Reading a minibinder's interface with a LysM protein

The starting design is an 89-residue helical minibinder that rests three helices against a LysM domain-containing protein from the Microgenomates group.

Target: MPKTYQVKTGDDLWQIAEDFYGSGYNWVSIAQENNLSNPNMIYPDQKLIIPRAAVIKPEAAEMTVFGPVIESGQYVVEKGDHLWGIAVRAYSDGYQWTTIAQANEIANPDVINPGDVLTLPRK

Starting design: MKEDIKKLIRKAMDIGMAILQGNDEGIEKGFKELIKAMEELVEKYPDDPSAKVVLSIFRQQLEEAKAGNPREAIIQVFEILKLMKKREQ

In silico complex, binder last:
Amino acid sequence: MPKTYQVKTGDDLWQIAEDFYGSGYNWVSIAQENNLSNPNMIYPDQKLIIPRAAVIKPEAAEMTVFGPVIESGQYVVEKGDHLWGIAVRAYSDGYQWTTIAQANEIANPDVINPGDVLTLPRK
Amino acid sequence: MKEDIKKLIRKAMDIGMAILQGNDEGIEKGFKELIKAMEELVEKYPDDPSAKVVLSIFRQQLEEAKAGNPREAIIQVFEILKLMKKREQ
Repeated sequence: MPKTYQVKTGDDLWQIAEDFYGSGYNWVSIAQENNLSNPNMIYPDQKLIIPRAAVIKPEAAEMTVFGPVIESGQYVVEKGDHLWGIAVRAYSDGYQWTTIAQANEIANPDVINPGDVLTLPRK
Repeated sequence: MKEDIKKLIRKAMDIGMAILQGNDEGIEKGFKELIKAMEELVEKYPDDPSAKVVLSIFRQQLEEAKAGNPREAIIQVFEILKLMKKREQ
């Protein structure tokens, strides 16, 4: 049986989805079930149907949303890369882009070029 | 910064809905609104180098969406916002 949730002040659909499914991406499941044309038009005391739905995850095993996991100590930059994504792939934490920048003496994190060889410090 | 990040997530969900509806104009408009909101956050916290990096990535993802990859682009946005939200806990 589907569950019903009463919206509270300060709720958003992403957080509701995280609470019920363990994934904010399931906001689409809630929006579709409730015929919400605008996912941000939810109001306190509104009742939402929380459907039984598969947990939506955007990545397969051994992948991140930014590409395959990097386990090596070096990485050759590819087109479209950014240090945040490389940090997620290497460390599971985009804020670690600063670690990569420091180790490679990168002053401007927006300036990395395909073919650059980056040292990825491992501990 | 919690409320700023919630605003950004709402903007990202608007883009997600436009993608689900096949609304190409809404996708581009939505990314531009997301970027504007992120610019405001960078101005509010000028000493935060990570905020500037995120803004640069959001601009890059607008270009990816225009190049025919809007789903991949918004997923990167959501994952960045998820990490930002987690850090503010």

Binder helix 1 lies across the target's Trp14, Trp27 and the loop around Asn40. Helix 3 meets target His82, Trp84 and Trp97, while helix 4 spans both patches, from target Tyr25 to Tyr95. Every structure, gain, loss and tie here is a computational estimate, not a measurement. Substitutions are in the binder, and each variant is compared with the best design so far, the parent sequence.

Problem. What does R10E+Q61A do?

Solution. Predicted binding is about unchanged. In helix 1, Glu10 keeps the arginine's packing and backbone hydrogen bond with target Asn40, which suggests neither needs a positive charge. Gln61 in helix 3 only grazes target His82, so alanine gives up little. The parent stays.

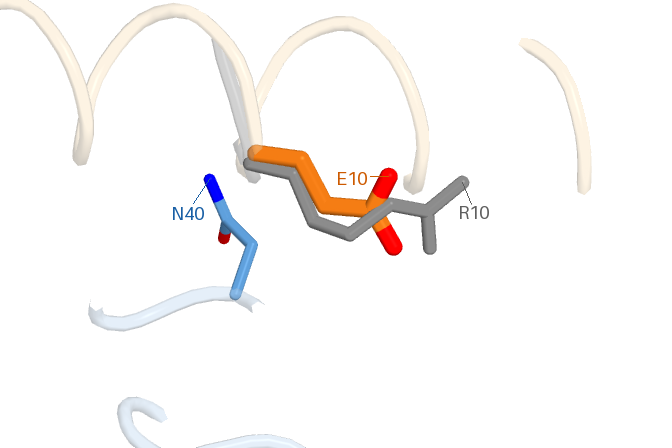
R10E beside Asn40, with the old side chain gray, the new one orange and target residues blue. The close-ups each come from a single predicted structure, whose polar contacts are dashed; the text goes by what most predictions agree on, which may be fewer bonds.

Problem. How does R10L+D14E+P49E fare?

Solution. It is a better predicted binder and becomes the parent. Leu10 holds on to target Asn40 and adds packing on Asp12, while binder Lys6 gains a hydrogen bond to the backbone of target Gly10. Glu14 still hydrogen-bonds to target Asn40, and Glu49 in helix 3 still packs on target Trp97. Helix 1 may be better seated, but no single substitution can be credited.

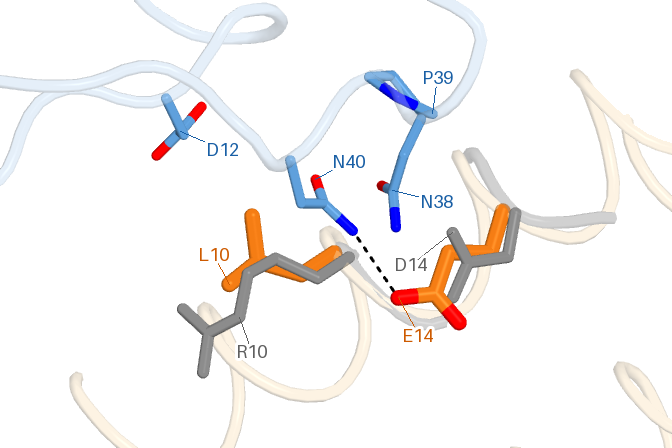
R10L and D14E with target Asp12, Pro39 and Asn40.

Problem. What follows from K6M+G16D in helix 1?

Solution. The variant is expected to be a weaker binder and is dropped; it has no reliable modelled placement. Methionine lacks the amino group that lets Lys6 donate a hydrogen bond near target Gly10 and Asp12. Aspartate adds bulk and charge where Gly16 brushes target Trp27. Either could be responsible.

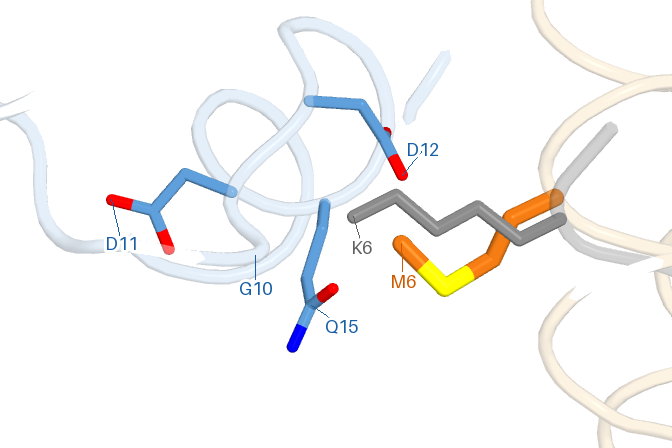
K6M with target Gly10, Asp12 and Gln15.

Problem. What happens with E79D in helix 4?

Solution. It is predicted to stabilize the complex and is carried forward. Asp79 still packs on target Val65 and Phe66 and remains near the like-charged Glu59, but its hydrogen bond with target Tyr25 now involves backbone. Binder Lys82 gains a salt bridge to target Glu59, and Leu83 gains packing on target Asp93 and Tyr95. The shorter side chain may let the helix settle closer.

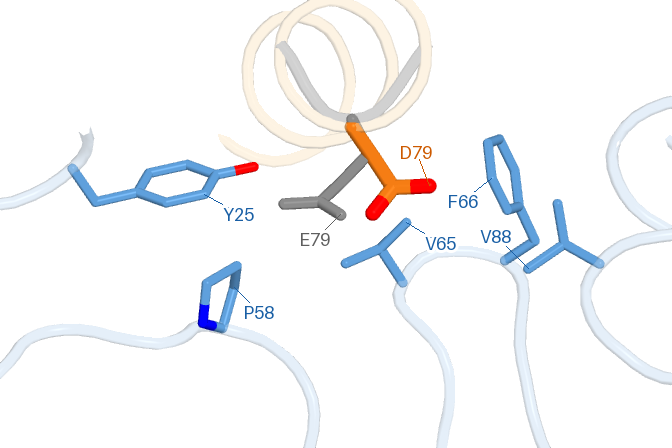
E79D with target Tyr25, Val65 and Phe66.

Problem. What is the effect of I57Y in helix 3?

Solution. This is a far poorer predicted binder, and the parent stays. Ile57 packs on target His82 and Trp84, whereas the tyrosine variant yields no trustworthy arrangement. The larger ring probably does not fit between the helix and those side chains.

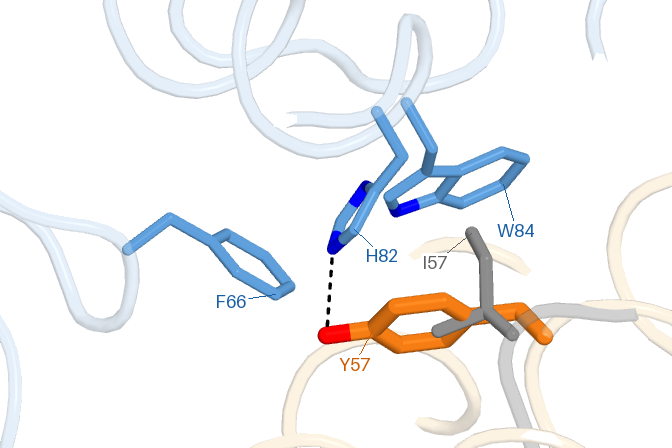
I57Y with target Phe66, His82 and Trp84.

Problem. What does S50D do in helix 3?

Solution. Its predicted effect is neutral, and it is not adopted. Like serine, aspartate packs on target Tyr95 and hydrogen-bonds to Trp97, as either small polar side chain can. Elsewhere, binder Gln21 loses a hydrogen bond to the backbone of target Ser37.

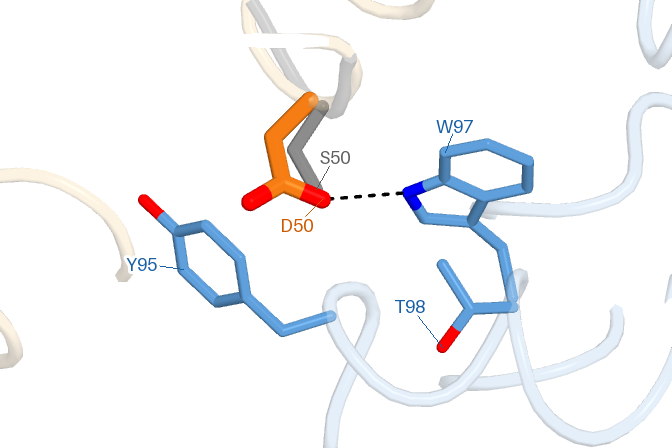
S50D with target Tyr95 and Trp97.

Problem. How does F78W in helix 4 compare?

Solution. It is predicted to destabilize the complex, so Phe78 stays. Both rings pack on target Trp14, Tyr25 and Trp27. With tryptophan, however, binder Lys6 and Leu10 lose target Asp12, and Lys6 also loses its bond to target Gly10. The bigger ring may nudge helix 1 away.

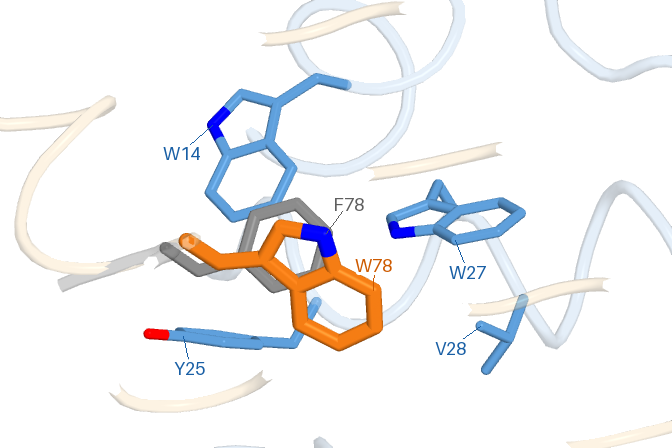
F78W with target Trp14, Tyr25 and Trp27.

Problem. What comes of L10N+E14Q+L83I?

Solution. A weaker binder is expected, and the parent is retained. Asn10 loses the packing on target Asp12, Gln14 touches target Asn40 without hydrogen-bonding to it, and Ile83 keeps target Trp84 and Tyr95 but loses Asp93. With contacts thinning at all three positions, the blame cannot be divided.

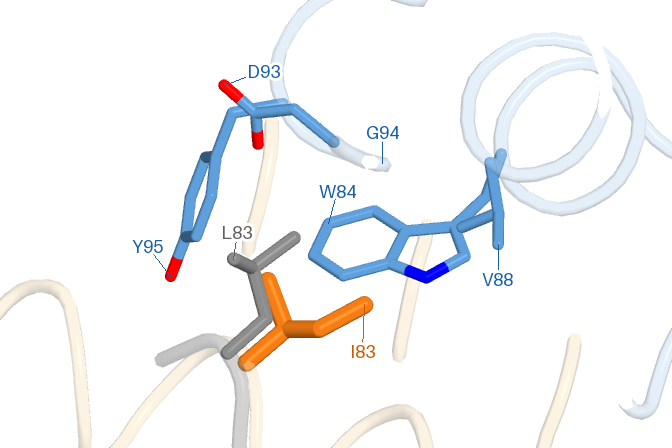
L83I with target Trp84, Asp93 and Tyr95.

Problem. What does I75E do in helix 4?

Solution. Predicted binding stays about level, so the parent stands. Ile75 packs on target Pro58 and Val65 and makes a backbone hydrogen bond with Tyr25. Glutamate exchanges these for a salt bridge to target Lys57, apparently an even trade.

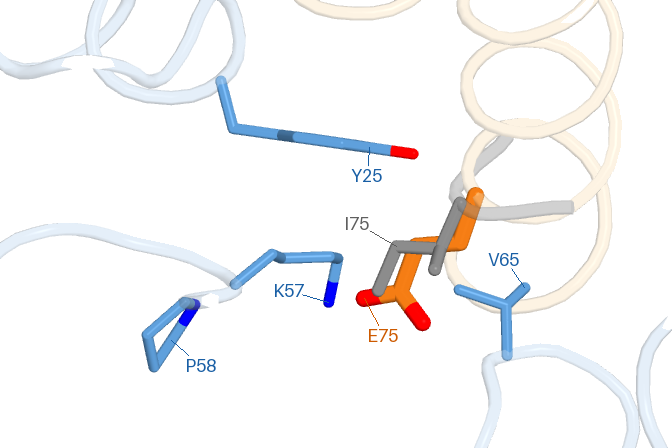
I75E with target Tyr25, Lys57, Pro58 and Val65.

Problem. And I75L?

Solution. This variant is expected to be a stronger binder and becomes the parent. Leu75 keeps only the packing on target Pro58, so the contacts do not explain the gain. Leucine generally suits a helix better than isoleucine does, which may contribute.

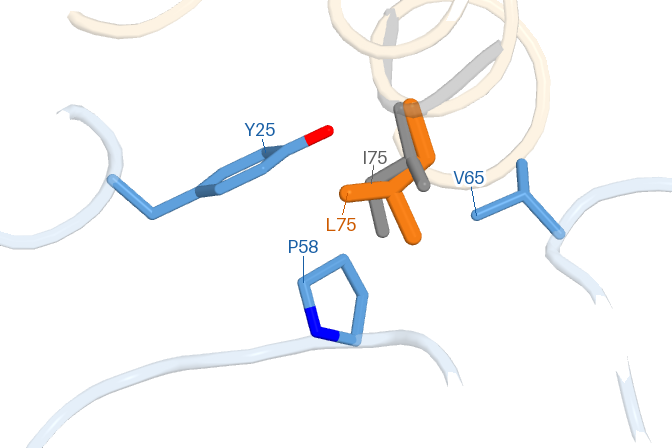
I75L with target Tyr25, Pro58 and Val65.

Problem. How does Y45F+L83Q+R87K fare?

Solution. It is a better predicted binder, and all three substitutions are kept. Gln83 still packs on target Trp84 and swaps packing on Asp93 and Tyr95 for a hydrogen bond to the backbone of target Gly94. Lys87, also in helix 4, packs on target Tyr95 as arginine does, and binder loop position 45 makes no lasting contact either way. The new bond is a plausible contributor, though no variant isolates it.

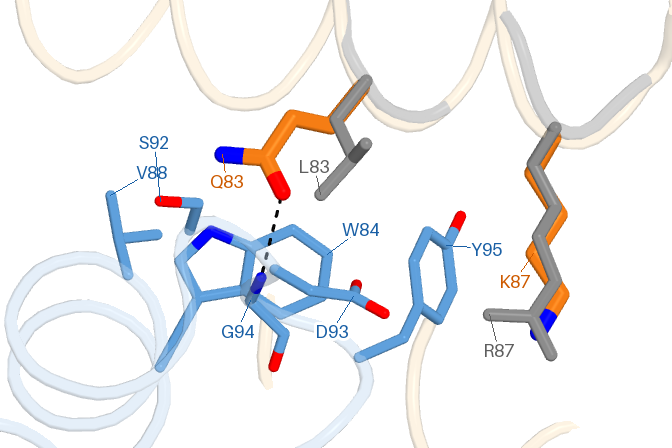
L83Q and R87K with target Trp84, Gly94 and Tyr95.

Problem. What follows from E49Y+I80Y+K85H?

Solution. The variant is predicted to destabilize the complex severely and is discarded; no dependable binding arrangement emerges. In the parent, Glu49 touches target Trp97, Ile80 packs on target Phe66 and Trp84, and Lys85 pairs with target Gln15 and Glu18. Tyrosine may crowd position 80, and histidine is shorter than lysine and mostly uncharged, but the effects cannot be separated.

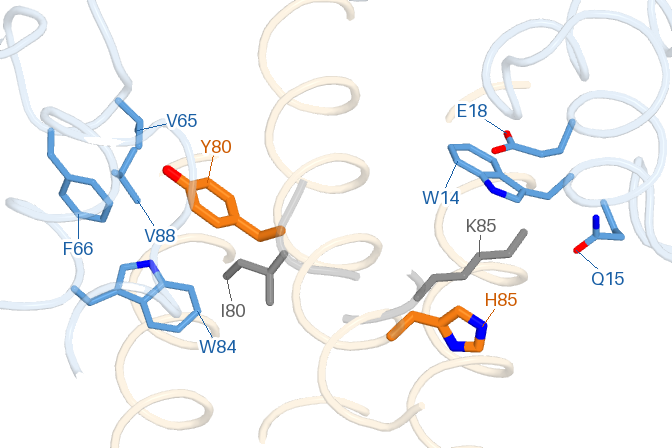
I80Y and K85H with target Gln15, Glu18, Phe66 and Trp84.

Problem. What is the effect of I9K+K85E?

Solution. A much weaker binder is expected, and the parent stays. Lys9 in helix 1 still packs on target Trp14, but Glu85 loses both the hydrogen bond to target Gln15 and the salt bridge to Glu18. Binder Asp79 also loses its bond with target Tyr25. Reversing the charge at 85 is a likely cause, although Lys9 may share the cost.

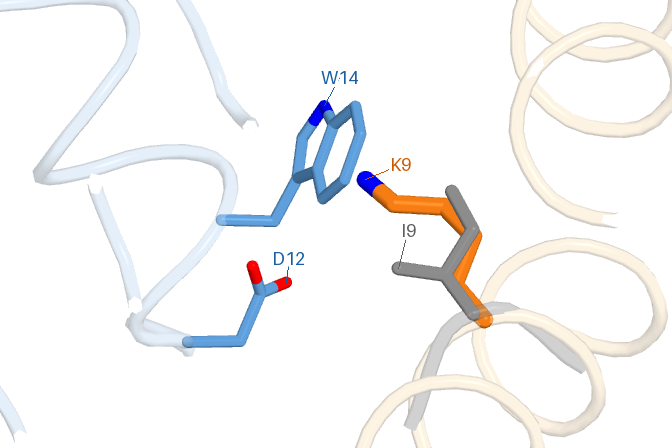
I9K with target Asp12 and Trp14.

Problem. What does E14L+E49T+I57L do?

Solution. The predicted result is a tie, and nothing is carried forward. Leu14 trades the hydrogen bond to target Asn40 for packing on Pro39. Thr49 still meets target Trp97, and Leu57 still packs on target His82 and Trp84, consistent with that site accepting a side chain of isoleucine's size.

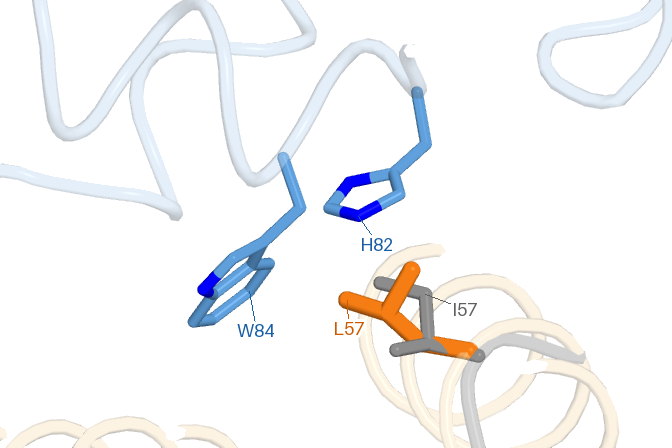
I57L with target His82 and Trp84.

Problem. What does S50D do in the current parent sequence?

Solution. Predicted binding is again essentially unchanged, and Ser50 stays. Aspartate preserves the same contacts with target Tyr95 and Trp97.

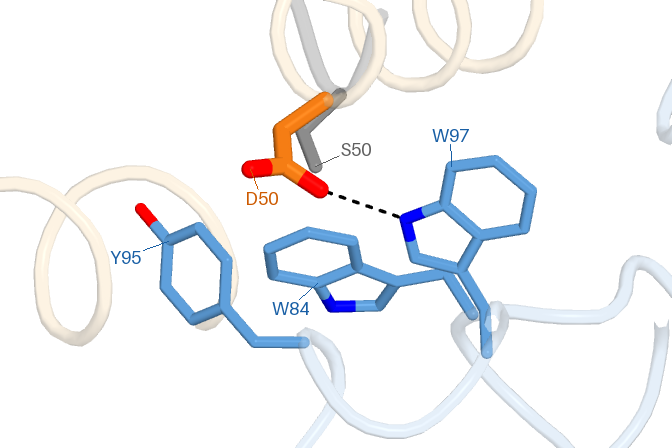
S50D with target Trp84, Tyr95 and Trp97.

Problem. What happens with S50D+K82N?

Solution. The pair is predicted to stabilize the complex and is adopted. Asp50 keeps its contacts, while Asn82 in helix 4 packs on target Trp14 but gives up lysine's salt bridge to Glu59. Binder Glu49 also loses target Trp97. Since S50D alone is neutral in this parent, K82N appears to make the difference, alone or with Asp50, though the contacts do not show why.

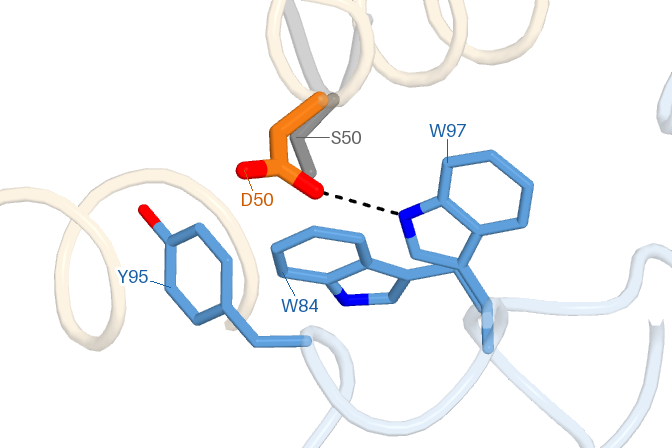
S50D beside target Trp84, Tyr95 and Trp97.

That variant is the best overall, a far better predicted binder than the start, with a confidently modelled interface. It carries R10L+D14E+Y45F+P49E+S50D+I75L+E79D+K82N+L83Q+R87K.

Final design: MKEDIKKLILKAMEIGMAILQGNDEGIEKGFKELIKAMEELVEKFPDDEDAKVVLSIFRQQLEEAKAGNPREAILQVFDILNQMKKKEQ

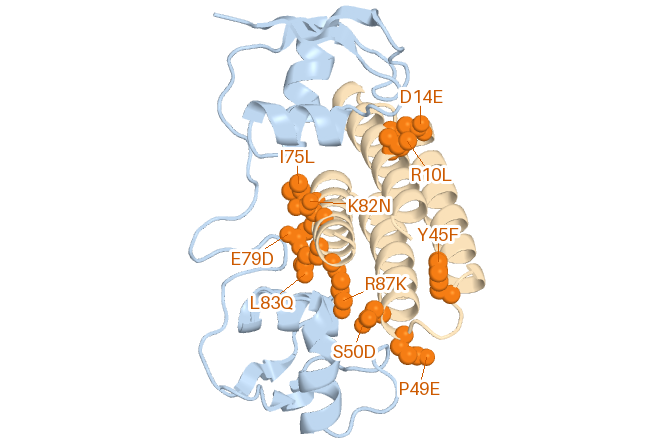
The final complex, with the target pale blue, the binder pale orange and side chains that differ from the start as orange spheres.

The predictions favor a binder that covers both of the target's aromatic patches with moderately sized hydrophobic side chains. Binder Ile9, Met13, Met17 and Phe78 cover the patch around target Trp14 and Trp27, while Val54, Ile57 and Ile80 pack on target Trp84. Of these, only 57 and 78 are varied alone, and both fare worse with something larger.

Around this core, the predictions favor leucine at binder position 75 and the short aspartate at 79. Position 50 takes serine or aspartate against target Trp97. With less certainty, because they change in groups, they favor Leu10 by target Asp12 and Asn40, Asn82 by target Trp14, Gln83 by target Gly94, and lysines at 6 and 85 facing target Asp12 and Glu18. Avoid bulkier rings in the core, be wary of removing those lysines, and do not assume that an extra salt bridge improves predicted binding.